User: The target is the transcriptional regulator MraZ from Bacteroidota.

Target sequence: MYQLLGEYPCKIDAKGRLRLPSGLIDQLPSDERDLFVINRGFEGCLNLYPKKVWDEKTVQINKLNEFDLNSRRFKRAFLNGASHLKKDGADRVNLPNGLLEFAGIKGEAVLAAVNDRVEIWSKEQWKSQMEIDPAEFAKLAQATLGNAGKEGSETAPPMT

Starting binder: SAEERLEEAVRQFIEAMRAHGELVRRRRAAGEDSPEVRAEIRESLQKVHRYYNRLMAALDEMLEIERLAQ

Predicted starting complex, target first:
């Protein structure tokens, strides 16, 4: 498994094509740079996976207990609307219109690497994720720091 | 066990997704659009994102176990 890094502002042309940044592509093994799978993100974005990463995850997802309702719902959600993408000679992938509408992407996007996948956000939604209203920031800082926040940033809830 | 962690991660993610959907539906039906409501929705979505990442990590753990067994 590899860890992808970086945030890349990108543009989508009139034909729905997104040029993948060279800084992102160069992080992939040379034989994993042309084929991808894209699906709907659960956070209001799109998730872009190198094809090999997608295939490995689907092997495990397909082994989930079929008699468990939560497992079936997750498998369906993960696979729903997924599309194979092939990078062309100009490093572009063609994003399906339905996915662009789902993510609210009109012409500008931000590609954000997360572990072994890439999230694709509209520029507006990316700003909303990063933007904090001053009153909300004060409230968020208080909730994150709790009693420890009076003495420093310690014991934030673990991400685990 | 890794299998138990995956099953729990799946349950938690699905529950977070349902809770988020219910929250959004309820706030929109009430016509509420305040900074506090937006923050609540954002926090709910951030929870979904954290559970998704935990689920992906649990999947990756199962993949690694299978690789080591081969």
């Amino acid at each position: 498994m590899y860890q992808l890094l970086g945030e890349y502002p990108c543009k989508i042309d009139a034909k729905g094509r997104l040029r993948l940044p060279s800084g992102l592509i160069d992080q992939l093994p040379s034989d994993e740079r042309d084929l991808f799978v894209i699906n709907r993100g659960f956070e209001g974005c799109l998730n872009l996976y190198p094809k090999k990463v997608w295939d490995e995850k689907t092997v495990q997802i397909n082994k989930l207990n079929e008699f468990d309702l939560n497992s079936r719902r997750f498998k369906r959600a993960f696979l729903n609307g997924a599309s194979h993408l092939k990078k062309d000679g100009a490093d572009r992938v063609n994003l399906p219109n339905g996915l662009l509408e789902f993510a609210g992407i009109k012409g500008e996007a931000v590609l954000a690497a997360v572990n072994d996948r890439v999230e694709i956000w509209s520029k507006e939604q990316w700003k909303s994720q990063m933007e904090i209203d001053p009153a909300e920031f004060a409230k968020l800082a208080q909730a994150t720091l709790g009693n420890a926040g009076k003495e420093g940033s310690e014991t934030a809830p673990p991400m685990t | 066990s890794a299998e138990e962690r995956l099953e729990e991660a799946v349950r938690q993610f699905i529950e977070a997704m349902r809770a988020h959907g219910e929250l959004v539906r309820r706030r929109r039906a009430a016509g509420e659009d305040s900074p506090e409501v937006r923050a609540e929705i954002r926090e709910s979505l951030q929870k979904v994102h954290r559970y998704y990442n935990r689920l992906m990590a649990a999947l990756d753990e199962m993949l690694e176990i299978e690789r080591l067994a081969q």

Model: Every structure and binding effect described here is computed rather than measured.

User: What does changing the binder's leucine 63 to valine do?

Model: Leu63, in helix 2, rests against the target's Glu56 and Gln60. The variant scores above the start and becomes the best design so far. Valine keeps Glu56 and trades Gln60 for Lys57, while binder Val48 and His49 gain contact with target Phe42. The shorter side chain may let the helix settle better.

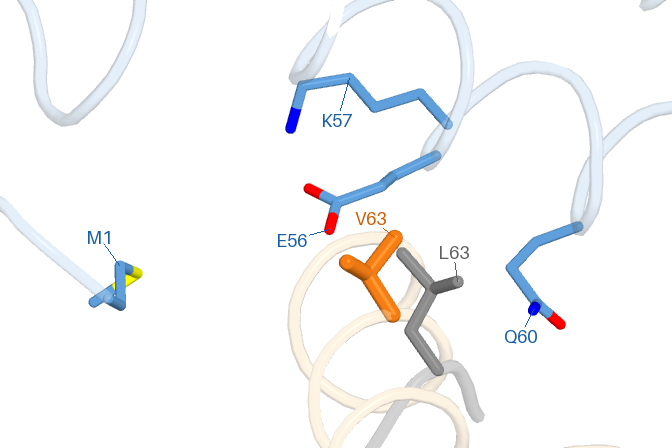
Leucine 63 to valine, with the old side chain gray, the new one orange, and target residues including Glu56, Lys57 and Gln60 blue. Throughout, dashed lines are the polar contacts of just the one model drawn; some don't hold up in repeat predictions, and the text doesn't count them.

User: And valine 10 to serine?

Model: Val10, in helix 1, touches target Asn70 and Phe74. Predicted binding is much weaker. The binder shifts, and serine keeps only Phe74, probably covering that ring poorly because it is small and polar.

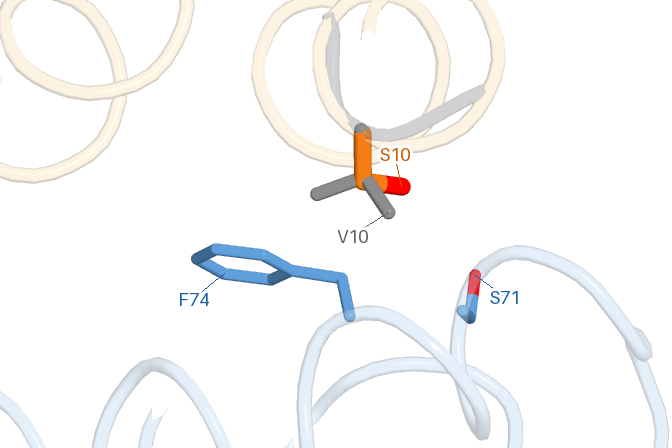
Valine 10 to serine near target Ser71 and Phe74, with the old binder overlaid on the new pose.

User: What about aspartate 60 to leucine?

Model: Asp60, in helix 2, forms a salt bridge with target Lys57 but lies near the negative Asp116. The mutation is predicted to be harmless, and is not kept. Leucine rests against Asp116, so relief from repulsion may offset the lost bridge.

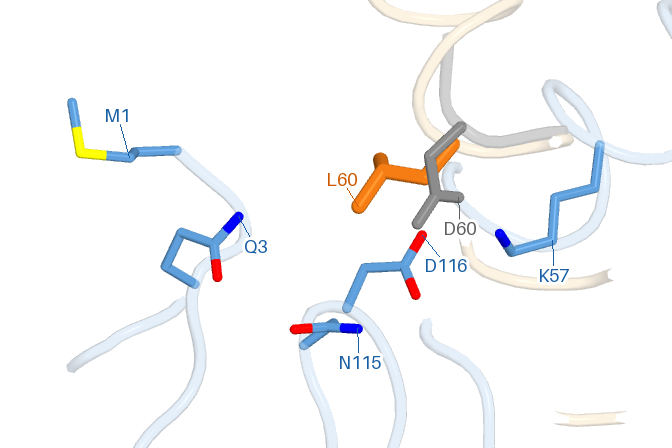
Aspartate 60 to leucine, with target Lys57, Asn115 and Asp116.

User: Glutamate 7 to arginine, together with methionine 62 to arginine?

Model: Glu7 in helix 1 grazes target Leu64, and Met62 in helix 2 lies against target Gln60. The calculation disfavors the pair. Arg7 still only grazes Leu64, while Arg62 hydrogen-bonds to Gln60 but approaches the target's positive Lys63. Repulsion there is plausible, though neither mutation is isolated.

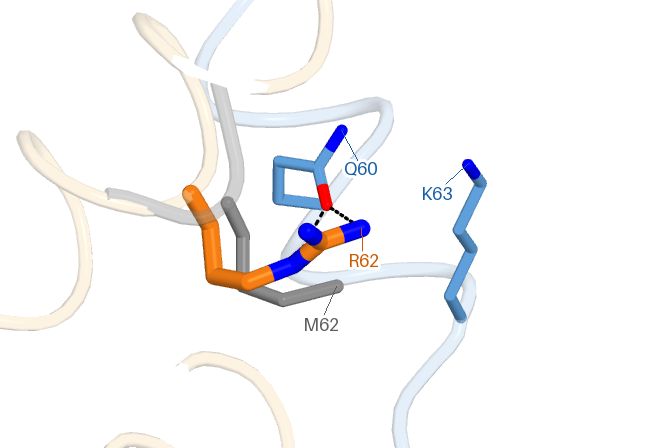
Methionine 62 to arginine, with target Gln60 and Lys63.

User: How about isoleucine 14 to glutamate plus histidine 49 to tyrosine?

Model: Ile14 in helix 1 contacts target Asn70, Arg73 and Phe74. His49 in helix 2 touches target Phe42 and hydrogen-bonds to Glu43. The predicted effect is negative. In a shifted pose, Glu14 bonds to the Phe74 backbone but packs only against Asn70, and Tyr49 keeps both neighbors without the hydrogen bond. Either loss could matter.

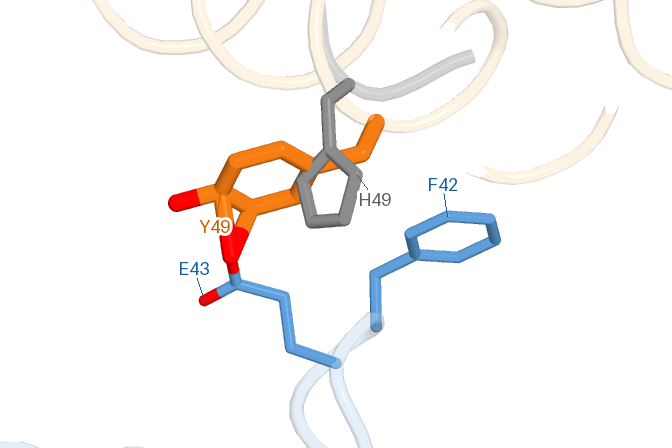
Histidine 49 to tyrosine, with target Phe42 and Glu43.

User: Leucine 59 to methionine with glutamate 64 to lysine?

Model: Both lie in helix 2, where Leu59 meets target Lys57 and Ile61, and Glu64 brushes target Met1. This variant scores far below the best design so far. The binder moves, Met59 additionally reaches target Gln60 and Phe74, and Lys64 has no lasting partner. The contacts do not readily explain the drop.

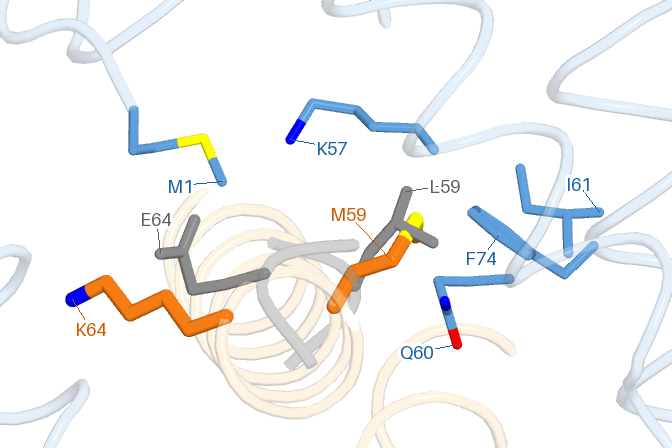
Leucine 59 to methionine and glutamate 64 to lysine, with target Met1, Lys57, Gln60, Ile61 and Phe74.

User: What about valine 10 to leucine and histidine 49 to leucine?

Model: Val10 sits against target Asn70 and Phe74, and His49 against Phe42 and Glu43. The calculation strongly disfavors this combination. Leu10 adds target Ser71, but Leu49 cannot hydrogen-bond to Glu43. As the pose changes, binder Phe13 and Ile14 both leave Phe74, which may contribute to the cost.

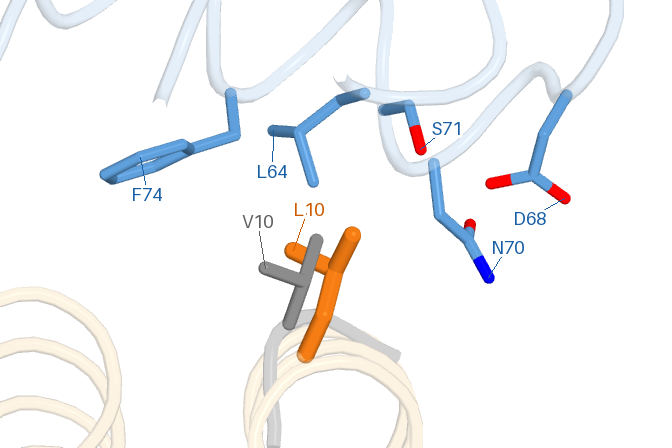
Valine 10 to leucine, with target Leu64, Asn70, Ser71 and Phe74.

User: And glutamine 46 to lysine?

Model: Gln46, in helix 2, has no stable contact with the target. Predicted binding is about the same, so glutamine stays. Lysine only skims target Glu136, probably too loosely for the opposite charges to help.

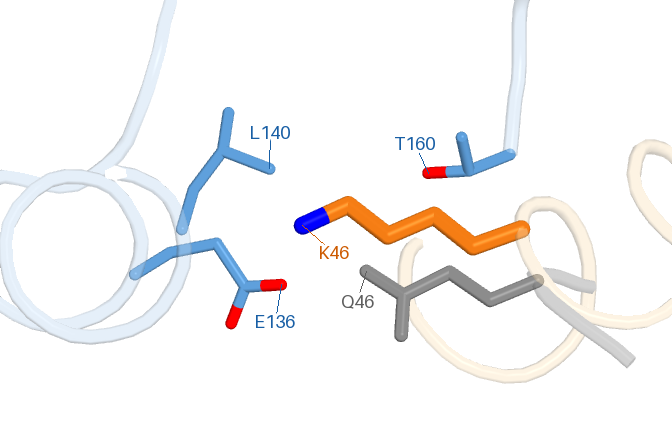
Glutamine 46 to lysine, with target Glu136, Leu140 and Thr160.

User: Arginine 42 to tryptophan, along with leucine 55 to phenylalanine?

Model: In helix 2, Arg42 forms a salt bridge with target Glu136, and Leu55 touches target Phe74. The pair is predicted to be very harmful. Trp42 exchanges the bridge for contact with target Pro158, and Phe55 adds Ile61, while binder helix 1 loses contacts with target Asn70 and Arg73. Crowding by the new ring at 55, the lost bridge, or both could be responsible.

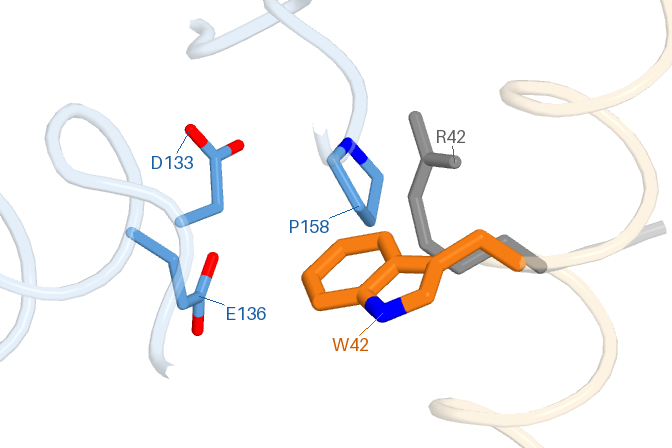
Arginine 42 to tryptophan, with target Asp133, Glu136 and Pro158.

User: What does arginine 50 to glutamate do?

Model: Arg50, in helix 2, has no consistent partner on the target. The predicted effect is neutral, and the mutation is not carried forward. Although the pose moves, glutamate finds no partner either, which may be why reversing the charge matters little.

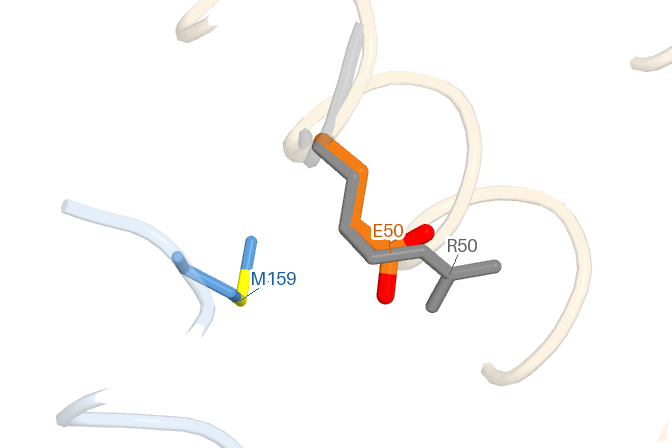
Arginine 50 to glutamate near target Met159, with the old binder overlaid on the new pose.

User: Arginine 42 to alanine plus arginine 67 to methionine?

Model: These helix 2 arginines form salt bridges with target Glu136 and Glu56, respectively. Predicted binding is weaker. Neither replacement holds a target contact, suggesting that at least one bridge is useful.

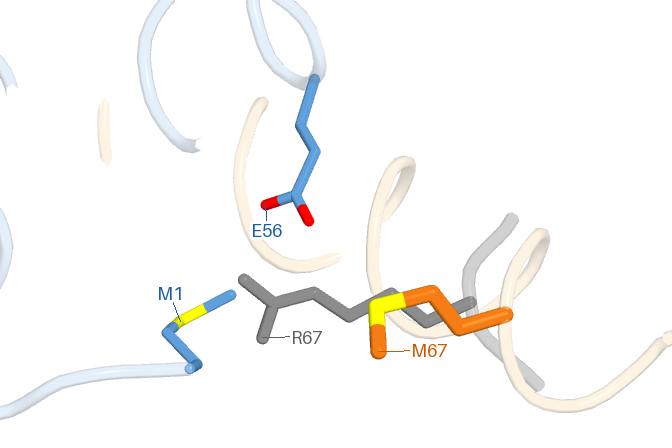
Arginine 67 to methionine, with target Met1 and Glu56.

User: How about isoleucine 14 to tyrosine with methionine 62 to threonine?

Model: Ile14 lies against target Asn70, Arg73 and Phe74, and Met62 against Gln60. The calculation favors this variant, and both mutations join Val63 in the best design so far. Tyr14 preserves the packing and adds a hydrogen bond to the Phe74 backbone, although binder Phe13 leaves Phe74. Thr62 still touches Gln60. Packing combined with a new bond may explain the gain, but neither mutation can be credited alone.

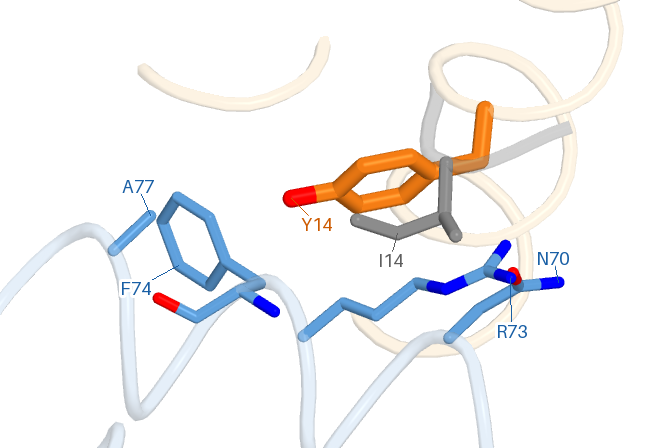
Isoleucine 14 to tyrosine, with target Asn70, Arg73, Phe74 and Ala77.

User: What does valine 10 to leucine do by itself on this design?

Model: Val10 still touches target Asn70 and Phe74. The variant scores about level, so valine stays. The binder shifts, and leucine meets target Leu64, Ser71 and Phe74. A larger hydrophobic residue seems tolerated. That casts suspicion on Leu49 in the earlier pair, though the surrounding design differs.

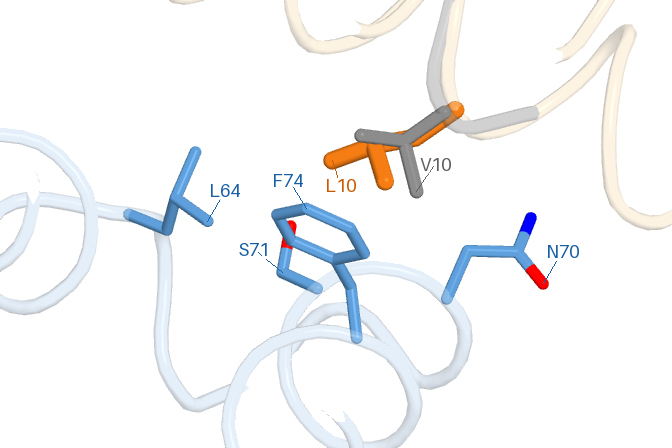
Valine 10 to leucine, with target Leu64, Asn70, Ser71 and Phe74.

User: And histidine 49 to phenylalanine?

Model: In this design, His49 touches target Phe42 and Glu43 without a hydrogen bond. Predicted binding hardly changes, and histidine is retained. Phenylalanine keeps both neighbors and reaches target Ile132 and Phe137 in an altered pose. Loss of binder Arg42's salt bridge may cancel the added packing.

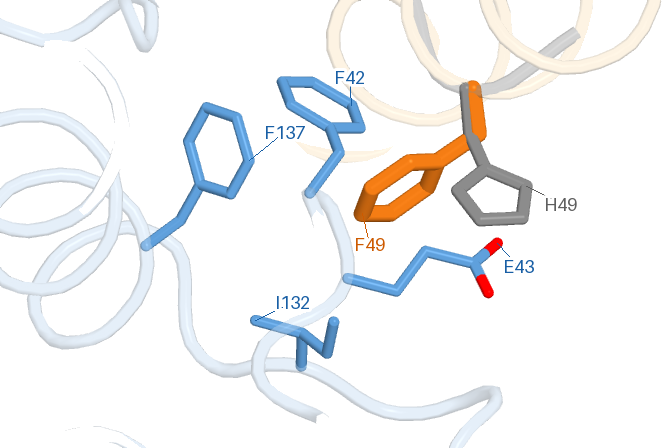
Histidine 49 to phenylalanine near target Phe42, Glu43, Ile132 and Phe137, with the old binder overlaid on the new pose.

User: Alanine 39 to arginine?

Model: Ala39, in helix 2, lightly touches target Glu136 and Lys139. The calculation has no clear preference, so alanine stays. Arginine finds no steady partner, and the pose shifts. Binder Arg42 again loses its bridge to Glu136, hinting that this bridge is dispensable.

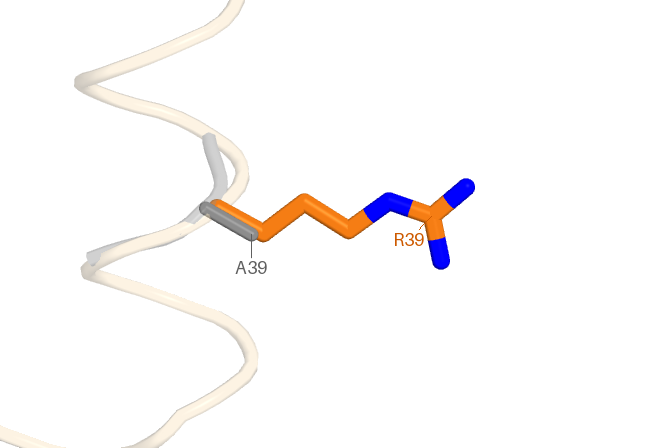
Alanine 39 to arginine, with the old binder overlaid on the new pose and no target residue close enough to draw.

User: What about leucine 59 to serine?

Model: Leu59 nestles against target Lys57 and Ile61. The predicted effect is strongly negative. The binder cannot be placed reliably, so there are no new contacts to interpret. A small polar side chain probably removes a hydrophobic anchor.

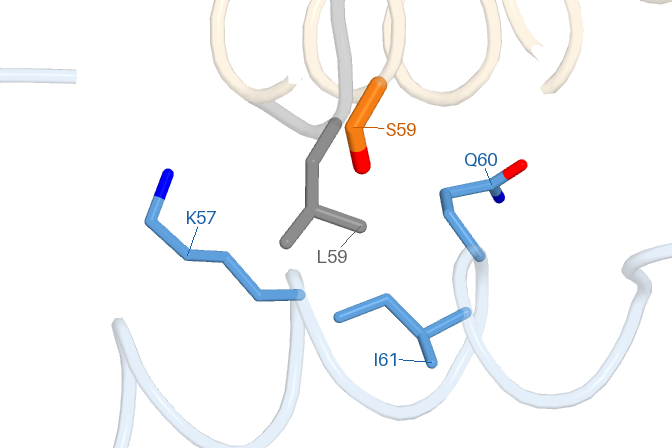
Leucine 59 to serine, with target Lys57, Gln60 and Ile61.

User: Tyrosine 14 to leucine, together with threonine 62 to aspartate?

Model: Tyr14 spans target Asn70, Arg73 and Phe74, and Thr62 touches Gln60. The variant scores far below the best design so far. In a shifted pose, Leu14 keeps only Asn70 and loses the backbone hydrogen bond. Asp62 still meets Gln60, but binder Leu59 and Val63 leave target Lys57. Poorer packing on both helices may be the cause, with each mutation's share unknown.

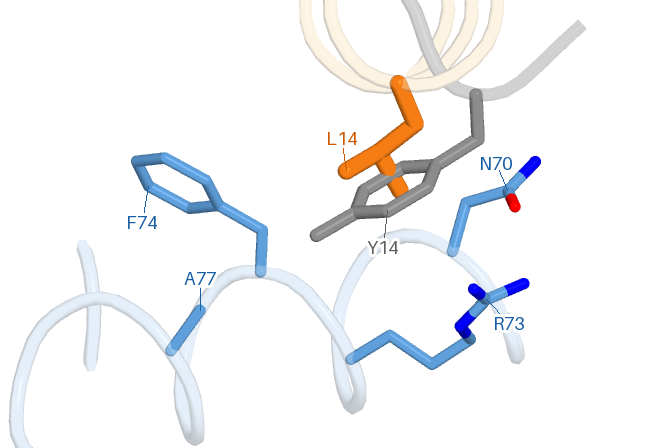
Tyrosine 14 to leucine, with target Asn70, Arg73, Phe74 and Ala77.

User: How about arginine 38 to lysine?

Model: Arg38, in helix 2, makes no persistent target contact. The swap is predicted to be harmless and is not adopted. Lysine keeps the charge and also lacks a partner, so the interface probably changes little.

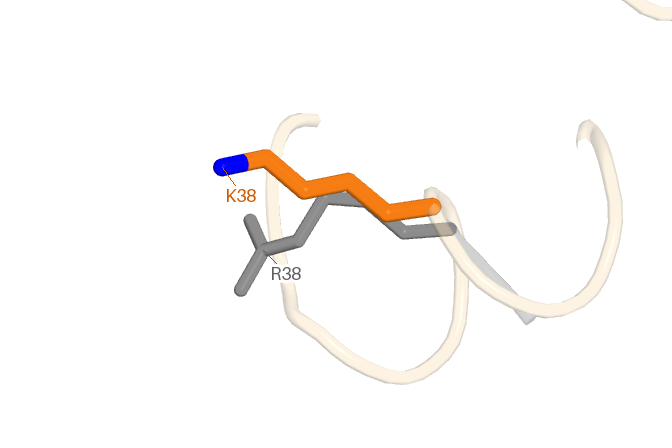
Arginine 38 to lysine, with no target residue close enough to draw.

User: And arginine 18 to aspartate?

Model: Arg18, in helix 1, has no steady target contact in this design. Predicted binding is stronger, and the mutation is kept. Asp18 forms a salt bridge with target Arg73. In the starting design Arg18 lies near that same positive residue, so the reversal likely replaces an unfavorable charge with an attractive one.

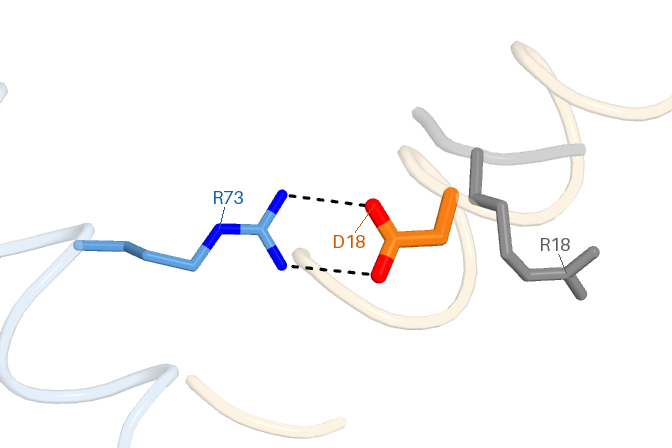
Arginine 18 to aspartate, with target Arg73.

User: Which design is best overall?

Model: It combines isoleucine 14 to tyrosine, arginine 18 to aspartate, methionine 62 to threonine and leucine 63 to valine. It scores far above the start, and its interface is predicted with confidence.

Final binder: SAEERLEEAVRQFYEAMDAHGELVRRRRAAGEDSPEVRAEIRESLQKVHRYYNRLMAALDETVEIERLAQ

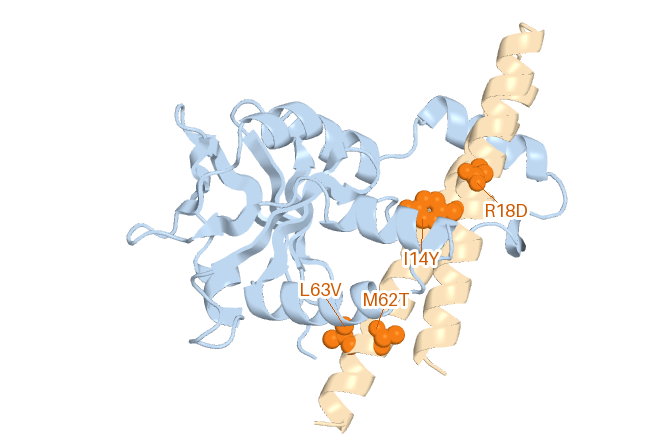
The final complex, with the target pale blue, the binder pale orange and side chains that differ from the start as orange spheres.

User: What does this target want from a binder?

Model: The predictions favor hydrophobic cover over the target's Phe74, Phe42 and Ile61. Binder Val10, Tyr14 and Leu55 surround Phe74, while binder Phe13, Met17, Val48, His49 and Tyr52 gather at Phe42. Position 10 accepts valine or leucine, and position 49 histidine or phenylalanine. Tyr14, favored together with Thr62, supplies both packing and backbone hydrogen bonds. Leucine suits position 59 against target Lys57 and Ile61, and compact valine is preferred to leucine at 63.

Around that core, the predictions favor complementary charges, most clearly binder Asp18 opposite target Arg73. The final model also pairs binder Glu3 and Glu66 with target Lys63, binder Asp60 with target Lys57, and binder Arg67 with target Glu56. The substitutions at loosely engaged positions 38, 39, 46 and 50 make little difference.

The predictions argue most directly against small polar residues such as serine at 10 or 59. Glutamate or leucine at 14, tyrosine or leucine at 49, phenylalanine at 55, methionine at 59 and charged residues at 62 also call for caution, though each is disfavored only as part of a pair.